Engineer: The target is plasmid stabilization protein: MTDQPWAVRLSPQAAKMLTELPEHAKETVRDVLDIAVRSPWGWPQWNTGDPEGEDVRAASVGQLSVIYVINRFTRNLSVLDVIWIG

The starting minibinder is: NNPIVRLFEETVTVVGNGVRWRVVIIIERQGDILILTVFAESNRGNKASLYDEIPANDEAEEIIERRVRLFKRYVASR

Predicted starting complex, target first:
């Protein structure tokens, strides 16, 4: 049975930036987003005090953080930021 | 052929945590899809962006407005 019912949305600028990351960082991004599309609310909230805090998540692994917003109506995850400290 | 037509473009400044962000908001239409592109760069070189394709229906305006407000809050807190 399924499958990944959620889709990830990346801006062309963000997608280009991701291609310029080291390979292991790209793999980490892929891994965290794969988890996110299977369990959108599984990563911690970006800011529990925000009016939309439940739907904005921060997926952090090591030196990587991916911030995304959950769009319930369109069933997609829109990536706001990718932070790599490495 | 589904040409992309630019409907709206706005540039605003968002300040937070001592950082100034230039935020560009672009709304385009391609067929029955609205394309929301938001990108921002801070005066320190940090970048953030948002991309979404939204069905051009009665809910689209509210969705876009909410996403833009959220994006501004995010960069202001970054």
């Amino acid at each position: 049975m399924t499958d990944q019912p959620w889709a990830v949305r990346l801006s062309p600028q963000a997608a280009k930036m991701l291609t310029e990351l080291p390979e292991h960082a790209k793999e980490t991004v892929r891994d965290v987003l794969d988890i996110a599309v299977r369990s959108p609310w599984g990563w911690p909230q970006w800011n529990t005090g925000d009016p939309e805090g439940e739907d904005v998540r921060a997926a952090s692994v090591g030196q990587l953080s991916v911030i995304y917003v959950i769009n319930r109506f369109t069933r997609n995850l829109s990536v706001l930021d990718v932070i790599w400290i490495g | 052929n589904n040409p992309i037509v630019r409907l709206f473009e706005e540039t605003v400044t968002v300040v937070g945590n001592g950082v100034r962000w230039r935020v560009v908001i672009i709304i385009e239409r391609q067929g029955d899809i609205l394309i929301l592109t938001v990108f921002a760069e801070s005066n320190r070189g940090n970048k953030a962006s948002l991309y979404d394709e939204i069905p051009a229906n009665d809910e689209a305006e509210e969705i876009i407005e909410r996403r833009v407000r959220l994006f501004k809050r995010y960069v202001a807190s970054r």

Analyst: All structures and binding outcomes here are computer predictions, not measurements.

Engineer: Round one is Y74L. The binder's helical Y74 sits against target W46, I67, L80 and D81, and hydrogen-bonds to D81. What happens?

Analyst: Predicted affinity decreases sharply from the starting design, and no reliable bound arrangement emerges. Leucine probably cannot replace the ring's broad packing and the hydroxyl's bond.

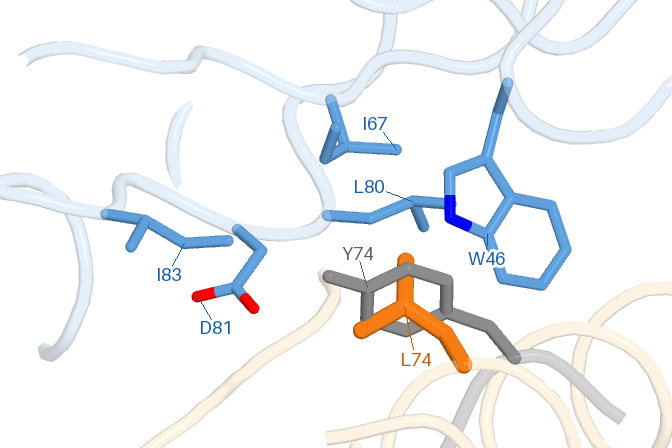
Y74L, with the old side chain gray, the new one orange, and target W46, I67, L80, D81 and I83 blue. Each close-up shows one of several predicted models, with close polar atoms joined by dashes; some don't hold up in repeat predictions, and the text doesn't count them.

Engineer: What about F71Y, in the same helix? That phenylalanine only grazes target L80.

Analyst: It is predicted to be strongly deleterious. The binder has no convincing placement, perhaps because the added hydroxyl suits this nonpolar spot poorly.

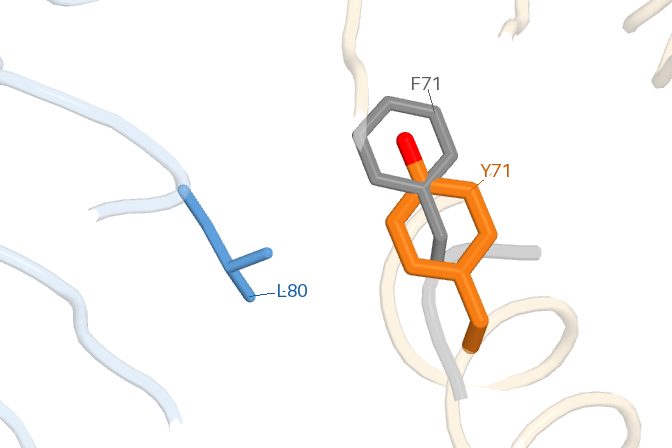
F71Y beside target L80.

Engineer: Y51M changes a residue in the binder's fourth strand that rests on target L10 and S11.

Analyst: That is predicted to be neutral, so the starting design remains the current lead. Methionine loses L10 but keeps S11 and makes a backbone hydrogen bond to target S78, suggesting the ring is dispensable.

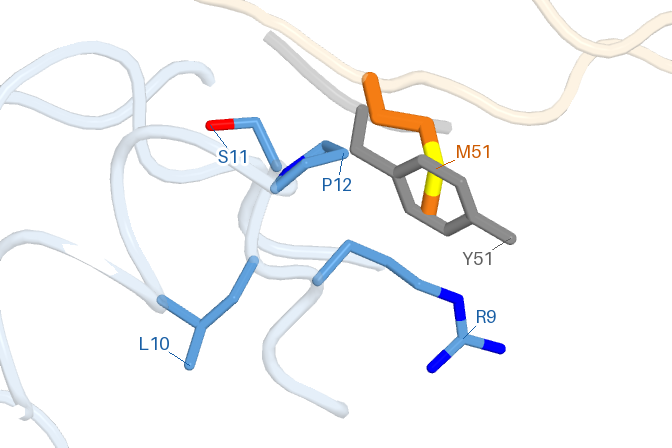
Y51M with target R9, L10, S11 and P12.

Engineer: And F71H, back at the light contact with target L80?

Analyst: It is predicted to diminish binding. Histidine packs against L80, while binder L50 loses its contact there. Both replacements for F71 add polarity, which this position seems to dislike.

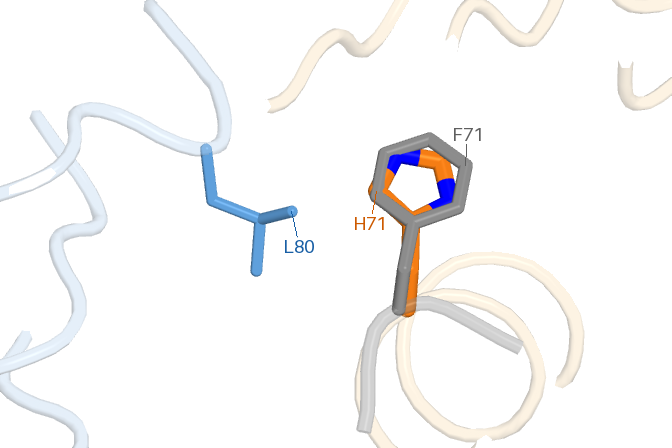
F71H beside target L80.

Engineer: R78I replaces the binder's terminal arginine, which lies against target D81 and I83 and forms a salt bridge with D81.

Analyst: Predicted affinity decreases. Isoleucine finds no lasting contact with the target, plausibly because it lacks both the charge and the reach of arginine.

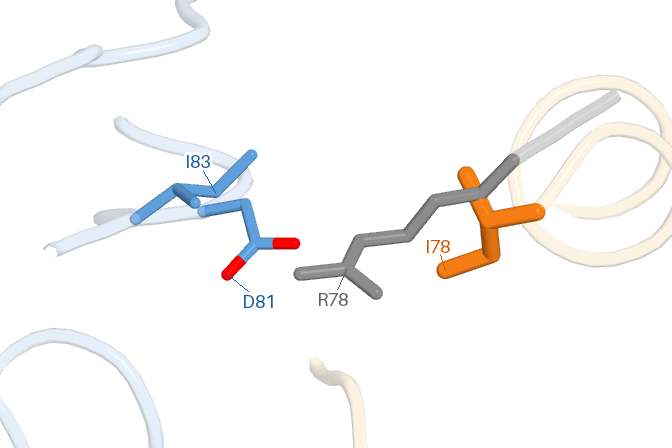
R78I with target D81 and I83.

Engineer: How does Y74V fare, given the tyrosine's contacts with target W46, I67, L80 and D81?

Analyst: The substitution is predicted to be deleterious. Valine still touches the three hydrophobic residues but loses D81, so a small nonpolar group appears to do only part of the job.

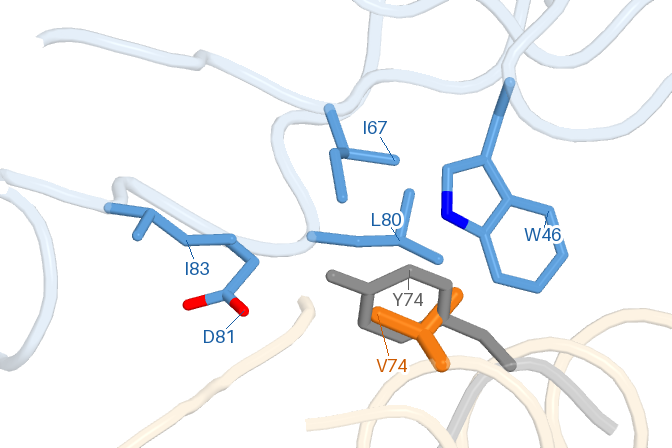
Y74V with target W46, I67, L80 and D81.

Engineer: Y74Q puts a polar side chain where the tyrosine meets that hydrophobic patch and bonds to target D81.

Analyst: It is predicted to diminish binding. Glutamine keeps the hydrogen bond and touches target W46 and L80, but loses I67. The bond apparently cannot make up for the missing ring.

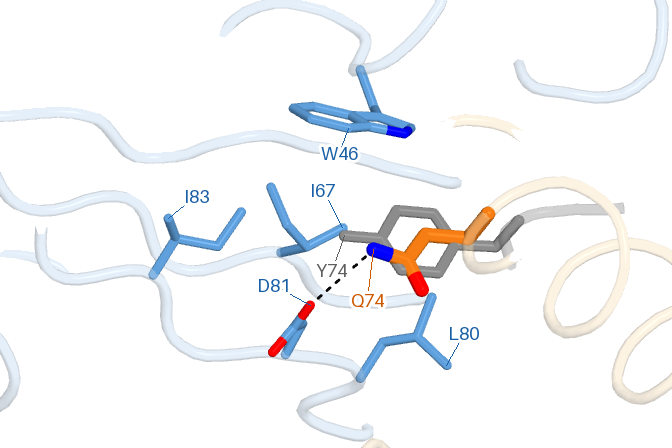
Y74Q with target W46, I67, L80 and D81.

Engineer: Next is S49A, in the fourth strand. This serine hydrogen-bonds to target S11 and pairs backbone to backbone with target L80.

Analyst: Predicted affinity decreases steeply, with no dependable model of the complex. Alanine retains the backbone groups but lacks the hydroxyl, so the bond to S11 may help hold the strand in register.

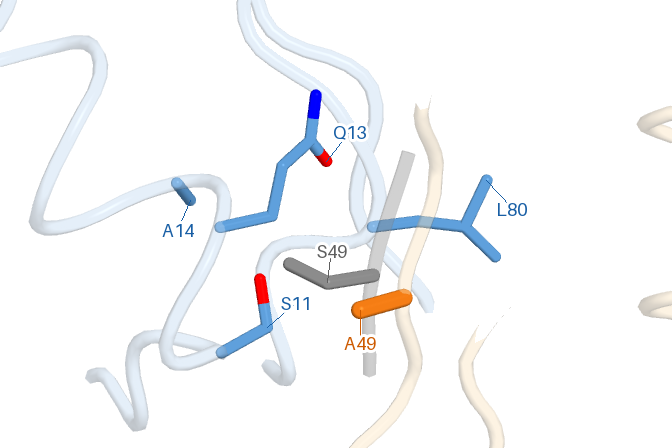
S49A with target S11, Q13, A14 and L80.

Engineer: Further along that strand, what does P55S do? The proline just brushes target T74.

Analyst: It is predicted to be highly deleterious. Serine has no stable target contact, and binder R78 loses its packing on target D81. Those small changes hardly explain the result; proline's rigidity may support the binder's shape.

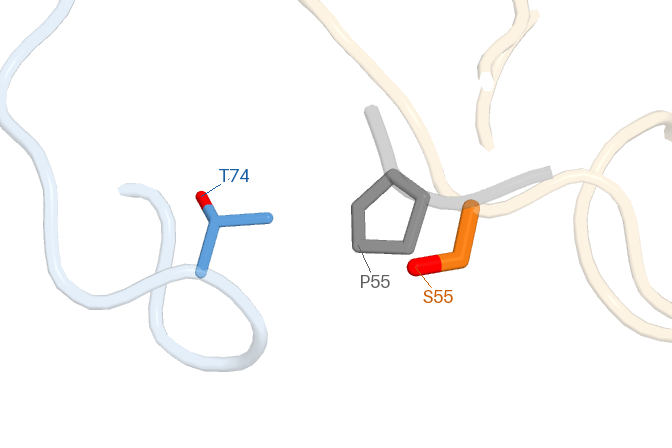
P55S near target T74.

Engineer: R78K exchanges one positive residue for another, where arginine pairs with target D81 and leans on both D81 and I83.

Analyst: This is predicted to diminish binding. Lysine preserves the salt bridge without the packing, which suggests that arginine's shape matters along with its charge.

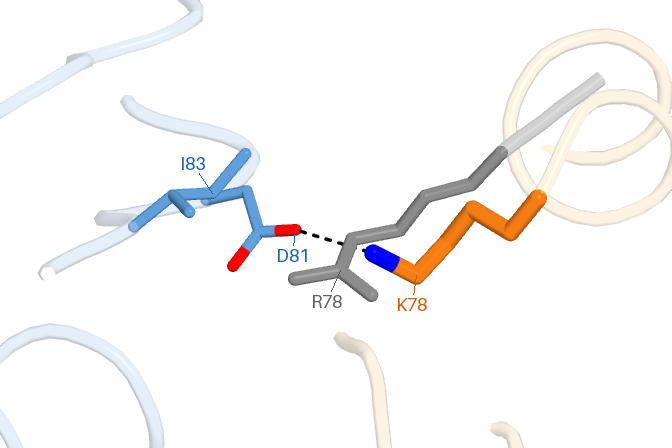
R78K with target D81 and I83.

Engineer: What about Y74T, at the tyrosine spanning target W46, I67, L80 and D81?

Analyst: Predicted affinity decreases greatly, leaving the starting design as the current lead. No trustworthy binding mode appears. Threonine is probably too short to span the patch, and it is less hydrophobic than valine.

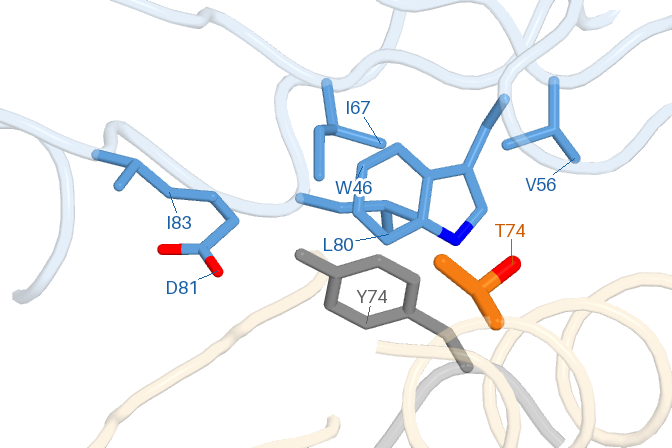
Y74T with target W46, V56, I67, L80 and D81.

Engineer: N57D alters a binder loop residue that has no consistent contact with the target.

Analyst: It is predicted to boost binding greatly, and this design becomes the current lead. Aspartate only skims target F73. Elsewhere, binder K47, A48 and S49 gain contacts with target Q13, while binder R66 loses its salt bridge to target E52 and binder L70 leaves target V56 and V69. The new charge may shift how the binder sits, but its own contact does not explain the gain.

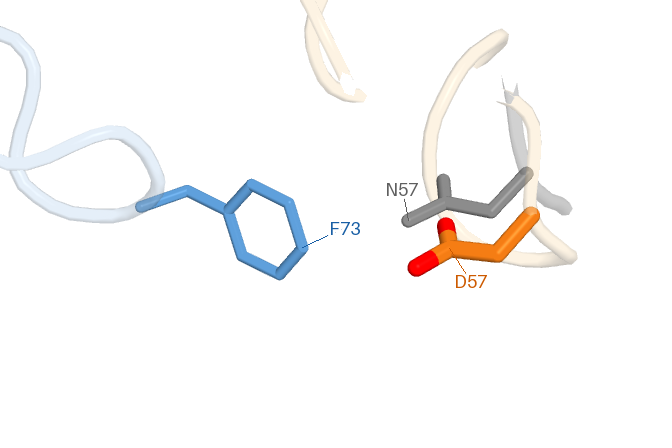
N57D near target F73.

Engineer: On that background comes R67Q. In the current lead, this helical arginine packs against target N71 and hydrogen-bonds to it.

Analyst: Predicted affinity increases, making N57D/R67Q the current lead. Glutamine keeps the packing without the hydrogen bond. Binder L70 regains target V69, and binder F71 settles against target L80, so the shorter, neutral side chain may let the helix sit more snugly.

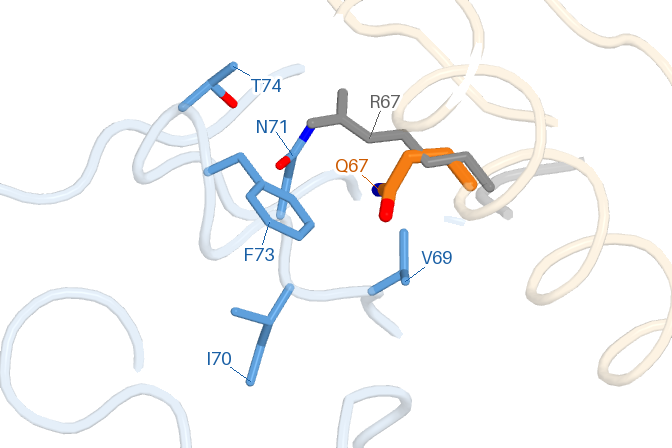
R67Q with target V69, I70, N71, F73 and T74.

Engineer: With both carried forward, what does L70F do? That helical leucine now touches target E52 and V69.

Analyst: Predicted affinity is essentially unchanged, and leucine stays. Phenylalanine keeps V69 and trades E52 for target D55. There seems to be room for a ring, but no clear reward.

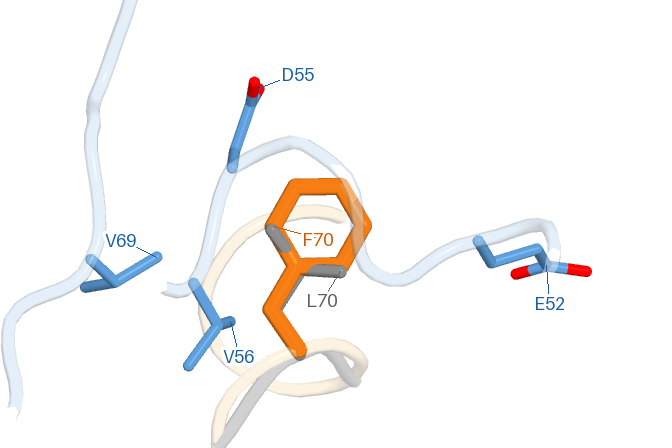
L70F with target E52, D55, V56 and V69.

Engineer: This round applies Y74L to the current lead, where the tyrosine still covers target W46, I67 and L80 and bonds to D81.

Analyst: It is again predicted to be severely deleterious, with no credible docked structure. The gains elsewhere do not appear to relieve the dependence on this tyrosine.

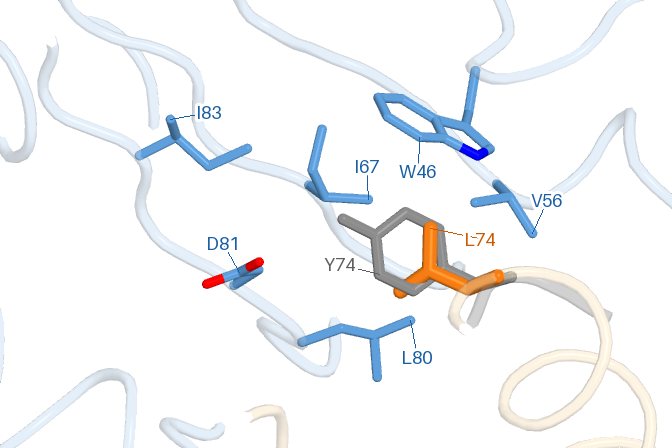
Y74L with target W46, V56, I67, L80 and D81.

Engineer: And F39Y, in the binder's third strand, where phenylalanine rests against target Q13?

Analyst: The substitution is predicted to be neutral and is not kept. Tyrosine makes the same contact, so the shared ring probably does the work.

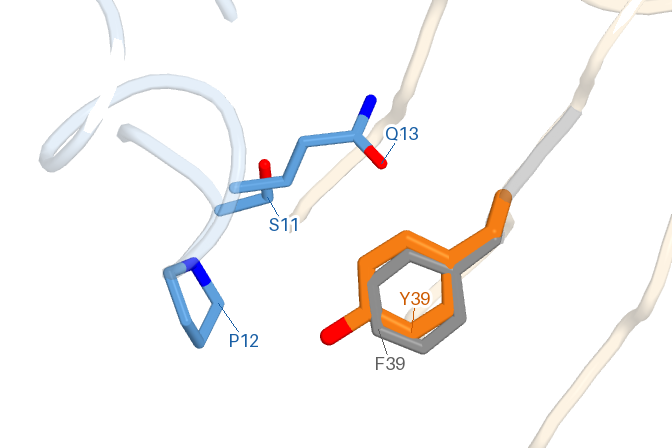
F39Y with target S11, P12 and Q13.

Engineer: Which design comes out best overall?

Analyst: The N57D/R67Q design, whose predicted binding is far better than at the start: NNPIVRLFEETVTVVGNGVRWRVVIIIERQGDILILTVFAESNRGNKASLYDEIPADDEAEEIIERQVRLFKRYVASR

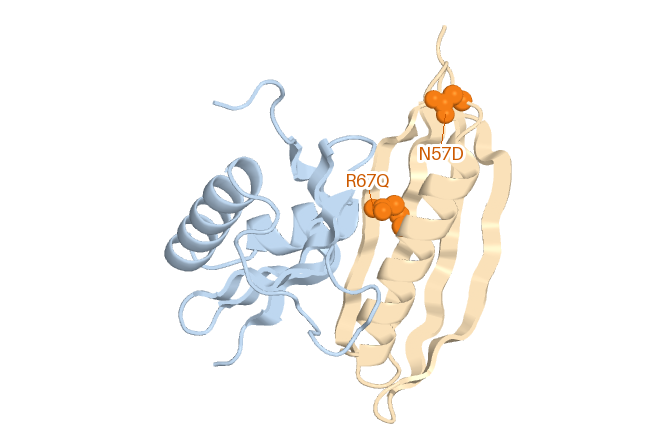
The whole final complex, with the target pale blue, the binder pale orange, and binder D57 and Q67 as orange spheres.

Engineer: What does this target want from a binder?

Analyst: The predictions favor a strand and a helix working together. On the strand, binder S49 offers a small side chain that hydrogen-bonds to target S11 while its backbone pairs with target L80. On the helix, binder Y74 supplies a ring for target W46, I67 and L80, plus a hydroxyl for D81. Just beyond it, binder R78 combines a salt bridge to target D81 with packing on I83.

They also favor aspartate at binder position 57 and glutamine at 67, possibly through indirect effects on fit. There is some freedom at binder positions 39, 51 and 70, which tolerate tyrosine, methionine and phenylalanine, respectively.

The predictions argue against shrinking the binder's Y74, removing the S49 hydroxyl, or trading R78 for lysine or isoleucine. They also disfavor a more polar ring at binder F71 and serine in place of P55, even though both start with only faint target contacts.